User: The target is a bacterial arginine repressor.

Target sequence: MGKKLEEIQKRHSLIKSIITSQEVFNQTQLGKLLKSKGIKVTQATLSRDLNELGVVRVPTSKGLVYQINQEGGEGALKNYIAEEVLAIESNECLILVKTFLGRAQGVAVQIDRENLPDVLGTIAGDDTIIVVPKSTKNIKKVIEELKTLLGIEK

Starting minibinder: SPRILEEQEKFLERYRPYLRLKSASVREIDPEKNIYEIDIEFDPSVSERLIPSLVKKIIFGGARIIQKELNKPVSATTETEGRRVRIRFEAD

Predicted complex (target, then binder):
């Protein structure tokens, strides 16, 4: 059991590595690339792997190319929100969430939707969100709650 | 499938403010071939430079719904006119 799961995880990791490092257009090509790296799988197994990984074929100038969705569903979207957050900082009173230019308002909506109990509210500009805590005593707690909400692991 | 459409509508509605969408709709193009379309328009405040990145998020979210319901791989193609984007999904 543990060895089979470990083999699947190794294969999935290699699939992710291949499709992020080069353009892969179809399962036959992917199967050949896996074989060249010592992993032999059927096309049926590979099709299931791609579905489990959330891999989608999307257009490029050269045709439809596999691209990875690291996690499926709403979990995957949280990871993309984290990529738009550059920093979370605070002083004694306020918390700043820094984002890519043009993304602060979208991110702030996600914060507001959660109705975090220790947050009074937010104000968003173009690349900065001011998060107002209910109490300065809770700033560290609010920062950790924001990291969890936005999918930031650090 | 009415379930796929319902779930895609829920996905778009949940993330409409985050994505800054002026409009969004979903429809089933061909039920026998499992072809689905998301038609969106971004708010004018969204820089055109950001549109490809935001469309990519919509592609992965929309495709995952189809993948989970049909248990099949999904391809997506796009057609863009300014801030309006049509995303066509095909399963299998």

All structures and binding outcomes here are computed predictions, not measurements. What does R14Y + R64L do to the binder?

Expert: It is predicted to impair binding. In the starting design, binder Arg14 in helix 1 forms a salt bridge with target Glu74, and binder Arg64 in helix 2 hydrogen-bonds to the backbone of target Asn51. The variant cannot be placed reliably on the target. Losing those polar links may be the cause, though either mutation could dominate. The starting design remains the parent.

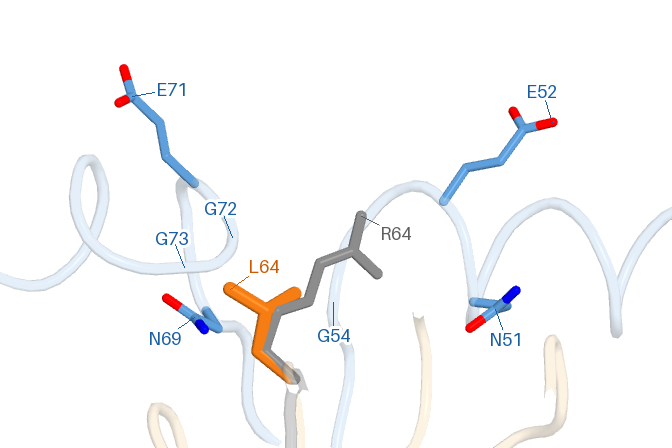
R64L overlaid on the parent's pose near target Asn51 and Gly72, with the old side chain gray, the new one orange and target residues blue. The close-ups each come from a single predicted structure, whose polar contacts are dashed; the discussion ignores those that don't recur across predictions.

User: What about Y18R + R49H?

Expert: Predicted binding is stronger, and this becomes the parent. Binder Tyr18 in helix 1 lay against target Ile81, Glu84, Gly106, Val107 and Gln110. The binder now shifts, and its Arg18 reaches the target's C-terminal tail, pairing with Glu153 and hydrogen-bonding to the Gly151 backbone. In helix 2, binder His49 touches target Pro117 and hydrogen-bonds to Glu145, whereas Arg49 had no lasting partner. Both mutations may contribute.

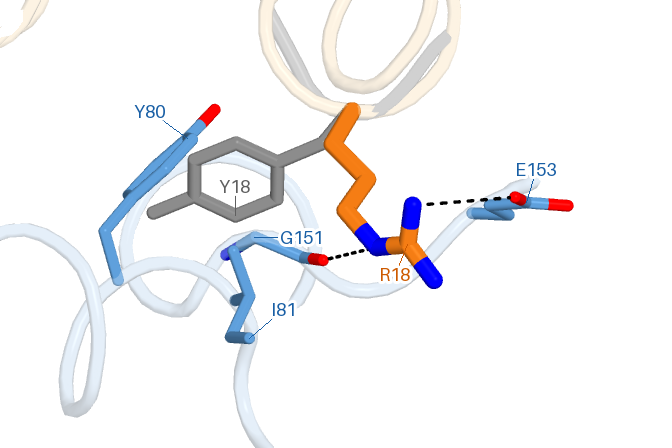
Y18R with the old binder overlaid on the new pose, near target Tyr80, Ile81, Gly151 and Glu153.

User: How does Y15S + L50H compare?

Expert: The predicted effect is negative, so the parent stays. Binder Tyr15 rested against target Leu77 and Ile81, and binder Leu50 against target Glu114, Glu145 and Thr148. No dependable arrangement emerges for the variant. A small serine and a polar histidine plausibly give up nonpolar packing, but their effects cannot be separated.

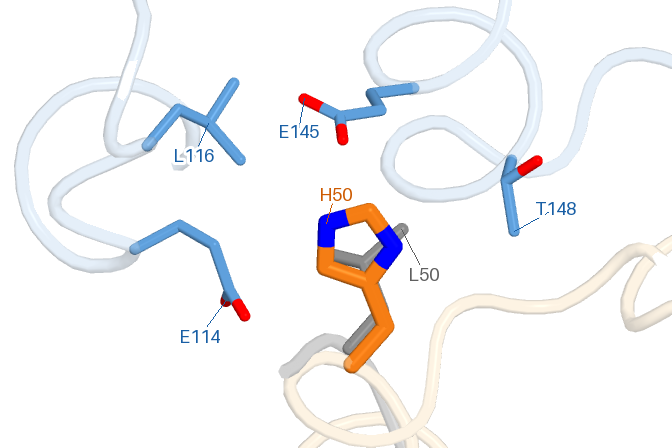
L50H overlaid on the parent's pose, among target Glu114, Leu116, Glu145 and Thr148.

User: And L54I + T77L?

Expert: Predicted binding is about the same, and neither mutation is kept. In helix 2, binder Ile54 retains the leucine's contact with target Tyr80 but loses Thr148. In strand 3, binder Leu77 settles against target Leu64, which the threonine only grazed. Binder Arg18 also loses its salt bridge, so gains and losses may cancel.

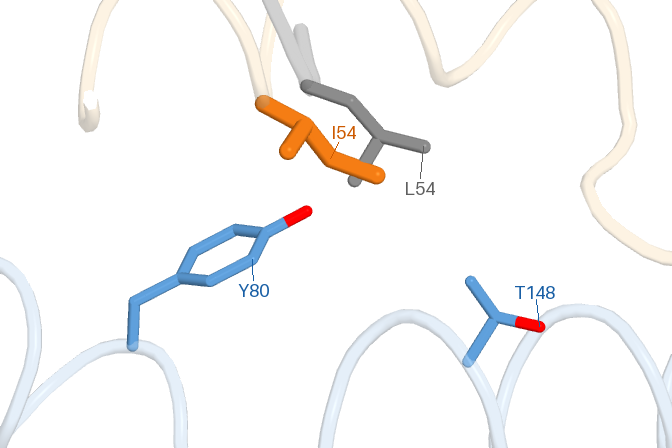
L54I beside target Tyr80 and Thr148.

User: What does R20K do?

Expert: The predicted effect is neutral, leaving the parent in place. Binder Arg20, in a loop, touches target Thr148 and Lys154 and hydrogen-bonds to Thr148 and the Ile152 backbone. Lysine keeps only the Thr148 bond, suggesting that arginine's wider reach adds little here.

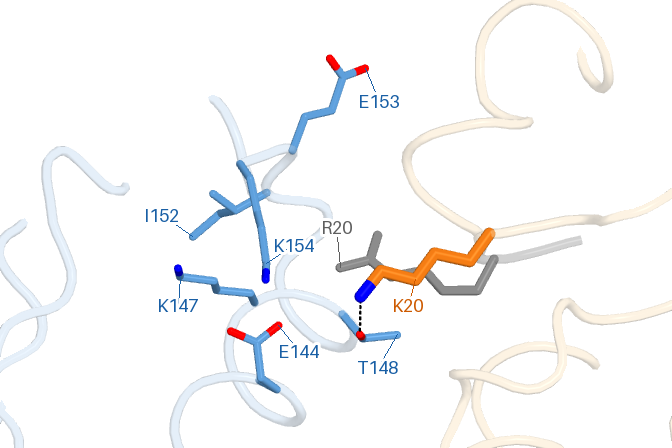
R20K near target Thr148, Ile152 and Lys154.

User: What happens with L50D + K68A?

Expert: This pair is predicted to impair binding and is dropped. Its position on the target is uncertain. Binder Lys68 only brushed target Asn51, whereas binder Leu50 lay against target Glu114 and Glu145. An aspartate would probably repel those acids, although this variant does not isolate that effect.

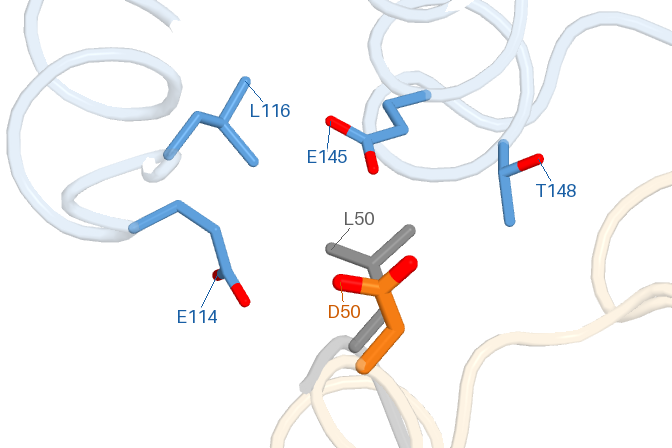
L50D overlaid on the parent's pose, near target Glu114, Glu145 and Thr148.

User: How about T77S?

Expert: Predicted binding is essentially unchanged, so threonine stays. Binder Thr77 skims target Pro59 and Leu64, while serine skims only Pro59. The threonine's methyl group appears to contribute little.

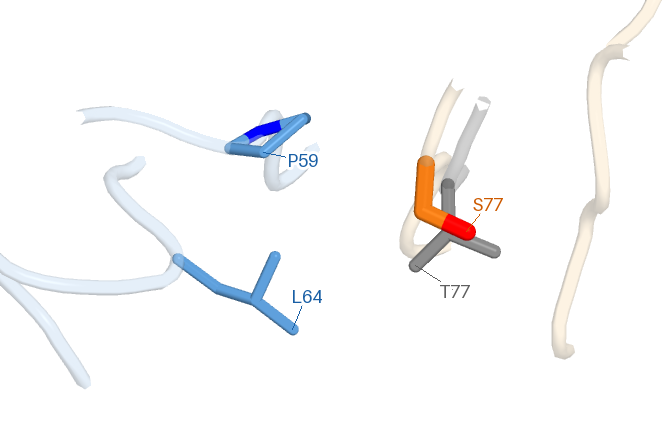
T77S beside target Pro59 and Leu64.

User: And S75D?

Expert: It is predicted to improve binding and is carried forward. Binder Ser75 in strand 3 made only glancing contacts. Aspartate lies against target Arg57 and Leu64 and forms a salt bridge with Arg57. Binder Val74 and Ala76 already pair with that arginine's backbone, so the charge probably reinforces an existing strand pairing. Binder Lys57 also gains a hydrogen bond to the backbone of target Leu149.

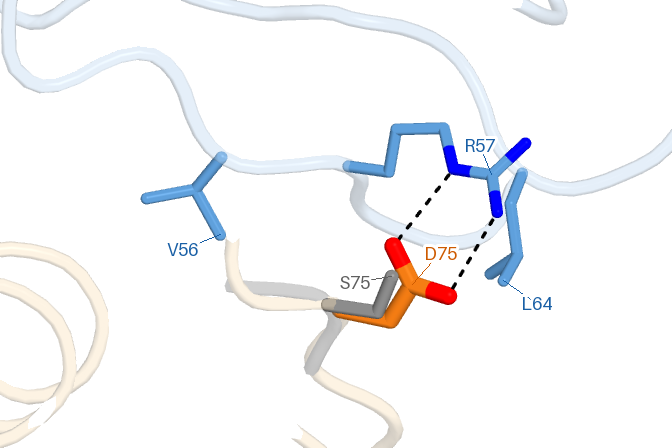
S75D beside target Val56, Arg57 and Leu64.

User: What comes of R20K + K56R?

Expert: There is no clear change in predicted binding, and the parent stands. Binder Lys20 hydrogen-bonds to target Thr148 in place of the arginine's bond to the Ile152 backbone. Binder Arg56 bonds to target Gln67 and the Ile68 backbone, where lysine hardly reached Gln67. Losses elsewhere, including binder Lys57's bond to target Leu149, may offset this.

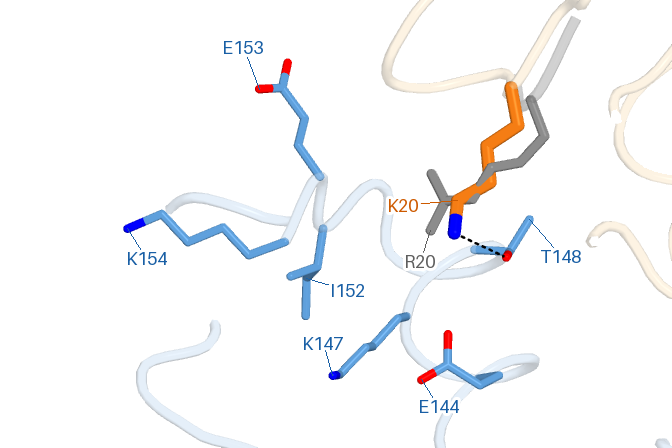
R20K near target Thr148, Ile152 and Glu153.

User: What about R18L?

Expert: Predicted binding is weaker, so arginine is retained. Binder Arg18 contacted target Tyr80 and Gly151 and paired with Glu153. Leucine cannot form that salt bridge and makes only faint contacts. The binder shifts, and its Pro17 and Arg20 lose contacts at the target's C-terminal end. This suggests that Arg18 helps hold the whole segment there.

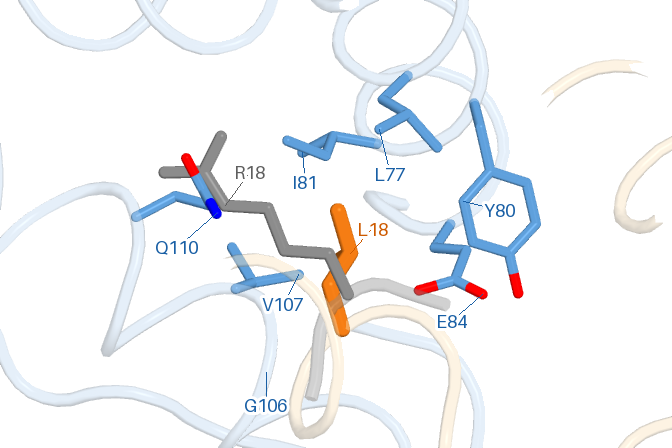
R18L with the old binder overlaid on the new pose, near target Leu77, Tyr80 and Glu84.

User: How does F60N fare?

Expert: The predicted effect is strongly negative, and the parent is kept. Binder Phe60 in helix 2 nestles against target Val56, Gln67, Ile68 and Asn69. With asparagine, no reliable bound arrangement is found. A small polar amide probably cannot replace the broad ring, and since this mutation stands alone, it points to Phe60 as an anchor.

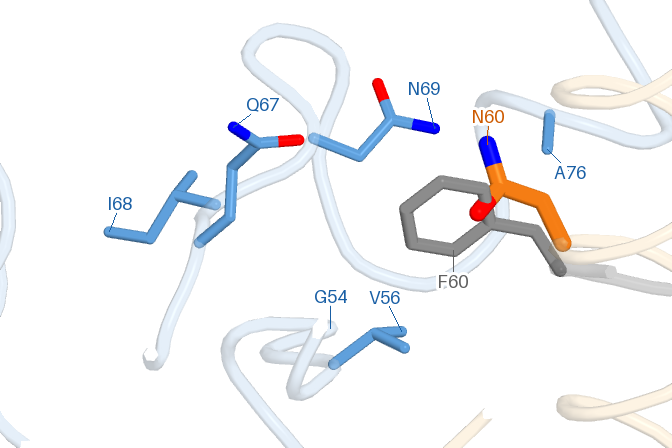
F60N among target Val56, Gln67, Ile68 and Asn69.

User: And D75E + A76S?

Expert: Predicted binding is far weaker, so both are discarded. Binder Asp75 paired with the charge of target Arg57, and binder Ala76 with its backbone. Glutamate keeps the charge but is longer, while serine adds a hydroxyl. Either might disturb the strand pairing, but the variant's placement is too uncertain to show how.

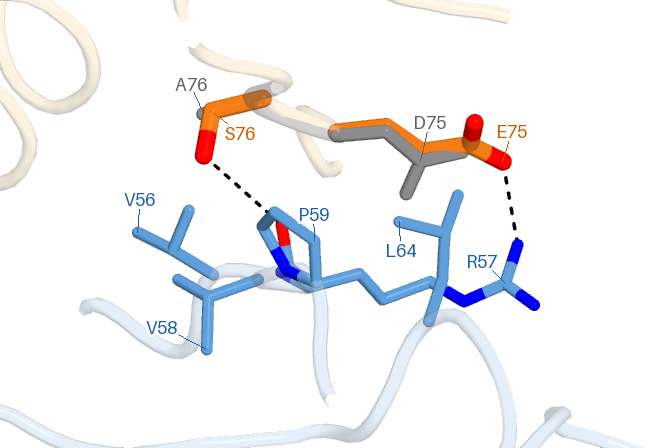
D75E + A76S near target Val56, Arg57, Pro59 and Leu64.

User: What does Y15A + L19Y do?

Expert: The predicted effect is positive, making this the parent. Binder Ala15 gives up the tyrosine's contact with target Leu77. Binder Tyr19 reaches target Gly151, whereas Leu19 only grazed target Tyr80. Binder Lys57 gains a salt bridge with target Glu71, and binder Arg18 trades its Glu153 bridge for a bond to the target's Gly151 backbone. Moving the aromatic bulk one helical turn along may suit this pose, though neither mutation can take sole credit.

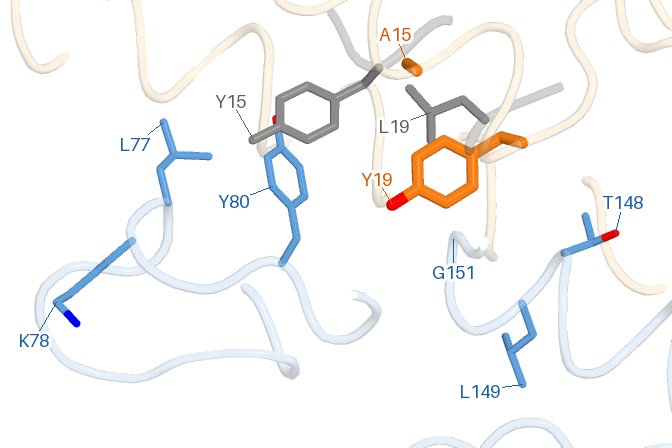
Y15A + L19Y near target Leu77, Tyr80 and Gly151.

User: How about P17K + N34G?

Expert: Predicted binding stays level, and the pair is not adopted. Binder Lys17 touches target Glu153 as proline did, without forming a salt bridge. Binder position 34, in strand 2, has no lasting target contact either way. Polar links elsewhere rearrange with no apparent net benefit.

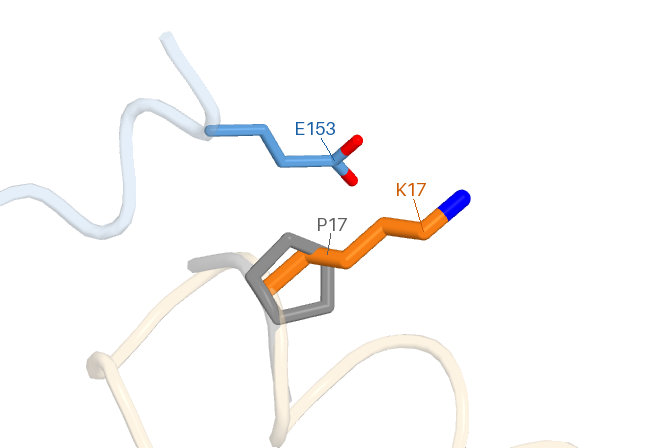
P17K beside target Glu153.

User: What happens with Q67T + D75W?

Expert: It is predicted to impair binding greatly, so the parent stays. Binder Gln67 in helix 2 touched target Gly54 and hydrogen-bonded to the Val55 backbone, while the shorter threonine touches Asn51 instead. Binder Trp75 retains contact with target Leu64 but loses Arg57 and the salt bridge. Removing polar links from the same stretch of target probably explains the loss.

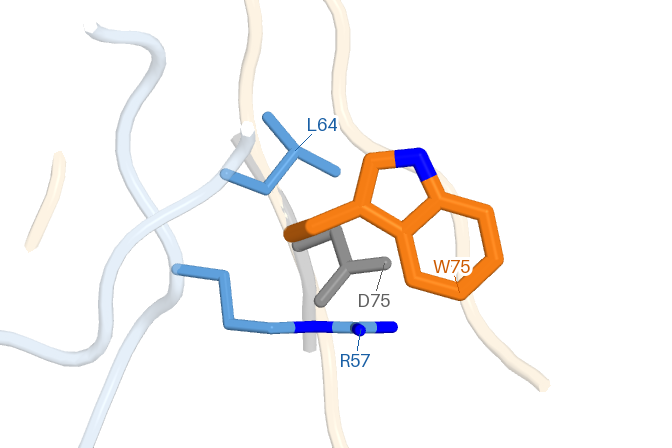
D75W beside target Arg57 and Leu64.

User: And R14E?

Expert: This mutation is predicted to improve binding and joins the parent. Binder Arg14 no longer has its original salt bridge in this background and merely brushes target Tyr80. Glutamate sits against that ring, and binder Arg18 regains its bridge to target Glu153. Reversing a positive charge one turn from Arg18 may help position that side chain.

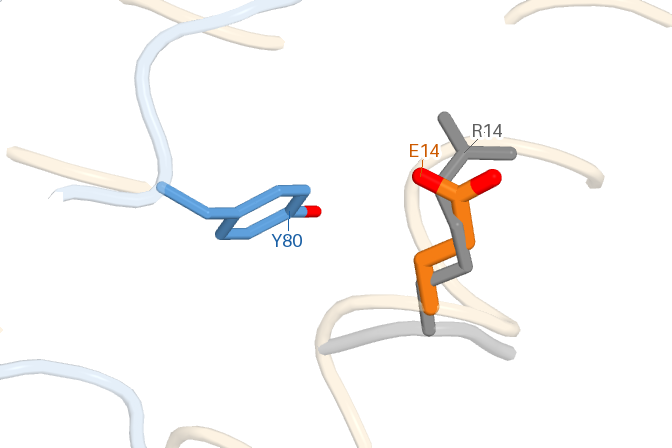
R14E beside target Tyr80.

User: What about K57R + K72R?

Expert: Predicted binding is weaker, and both lysines stay. Binder Arg57 preserves the links to target Glu71 and Leu149, and binder loop residue 72 still only skims target Asn51. These local contacts do not explain the result. Packing lost elsewhere, including binder Tyr19 against target Tyr80, may matter.

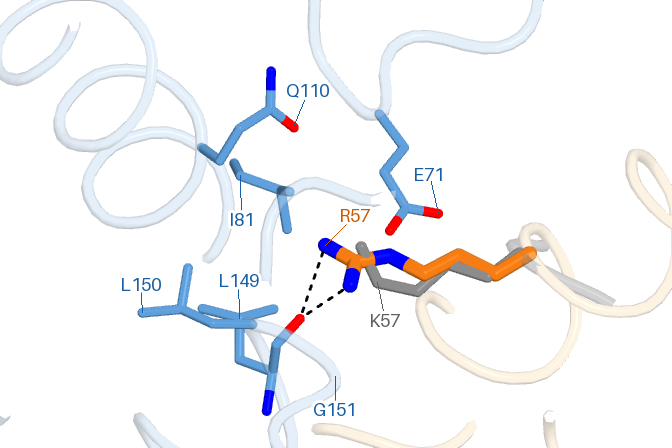
K57R near target Glu71 and Leu149.

User: How does L50R + L54Q compare?

Expert: The predicted effect is large and negative, so the parent is unchanged. Both binder leucines lay against target Thr148, with Leu50 also meeting target Glu114 and Glu145. Neither replacement holds a steady contact, and the binder shifts. Despite the nearby acids, this patch seems to prefer compact nonpolar side chains to long polar ones.

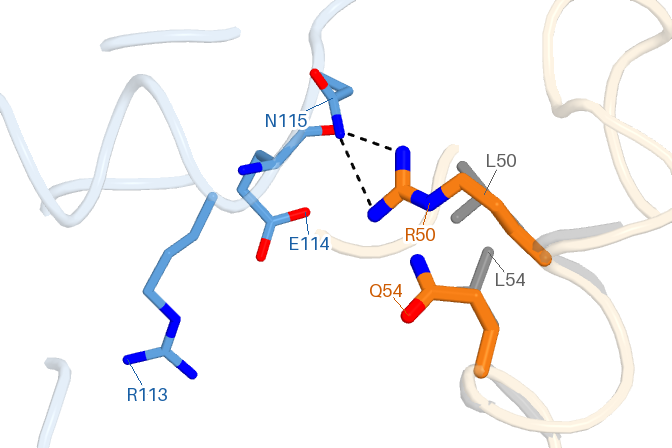
L50R + L54Q with the old binder overlaid on the new pose, near target Arg113, Glu114 and Asn115.

User: Which design is best overall?

Expert: It is the one carrying R14E + Y15A + Y18R + L19Y + R49H + S75D. Its predicted binding is far stronger than the starting design's, and its interface is modelled with confidence.

Final sequence: SPRILEEQEKFLEEARPRYRLKSASVREIDPEKNIYEIDIEFDPSVSEHLIPSLVKKIIFGGARIIQKELNKPVDATTETEGRRVRIRFEAD

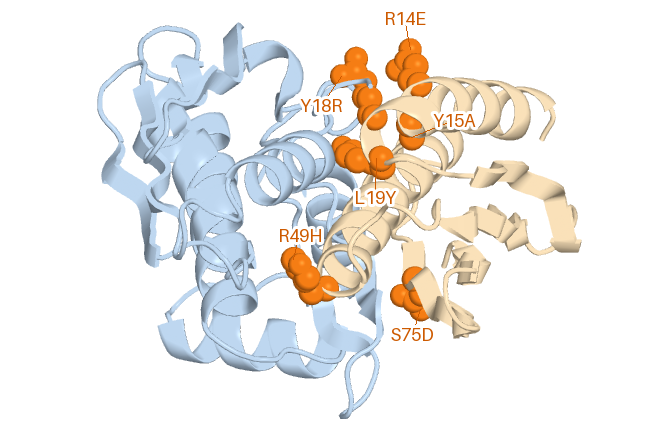
The final complex, with the target pale blue, the binder pale orange and side chains that differ from the start as orange spheres.

User: What does this target want from a binder?

Expert: Around target Val56 and Arg57, the predictions favor an aromatic ring at binder position 60, a glutamine at 67 that reaches the target backbone, and strand pairing through binder Val74 and Ala76 with an aspartate between them.

Near the target's Tyr80 and C-terminal end, they favor binder Arg18, supported by Glu14 and the combination of Ala15 and Tyr19. Binder Leu50 and Leu54 cover target Thr148, while binder His49 and Lys57 supply polar links to target Glu145 and Glu71, respectively. The substitutions tried at binder positions 17, 20, 34, 56 and 77 make little predicted difference.

The predictions argue against a small polar residue at binder position 60 or leucine at 18. From paired mutations, they also disfavor polar replacements for the two leucines and larger residues at 75. Even changes that preserve charge deserve caution, since the variants containing D75E or K57R both have weaker predicted binding.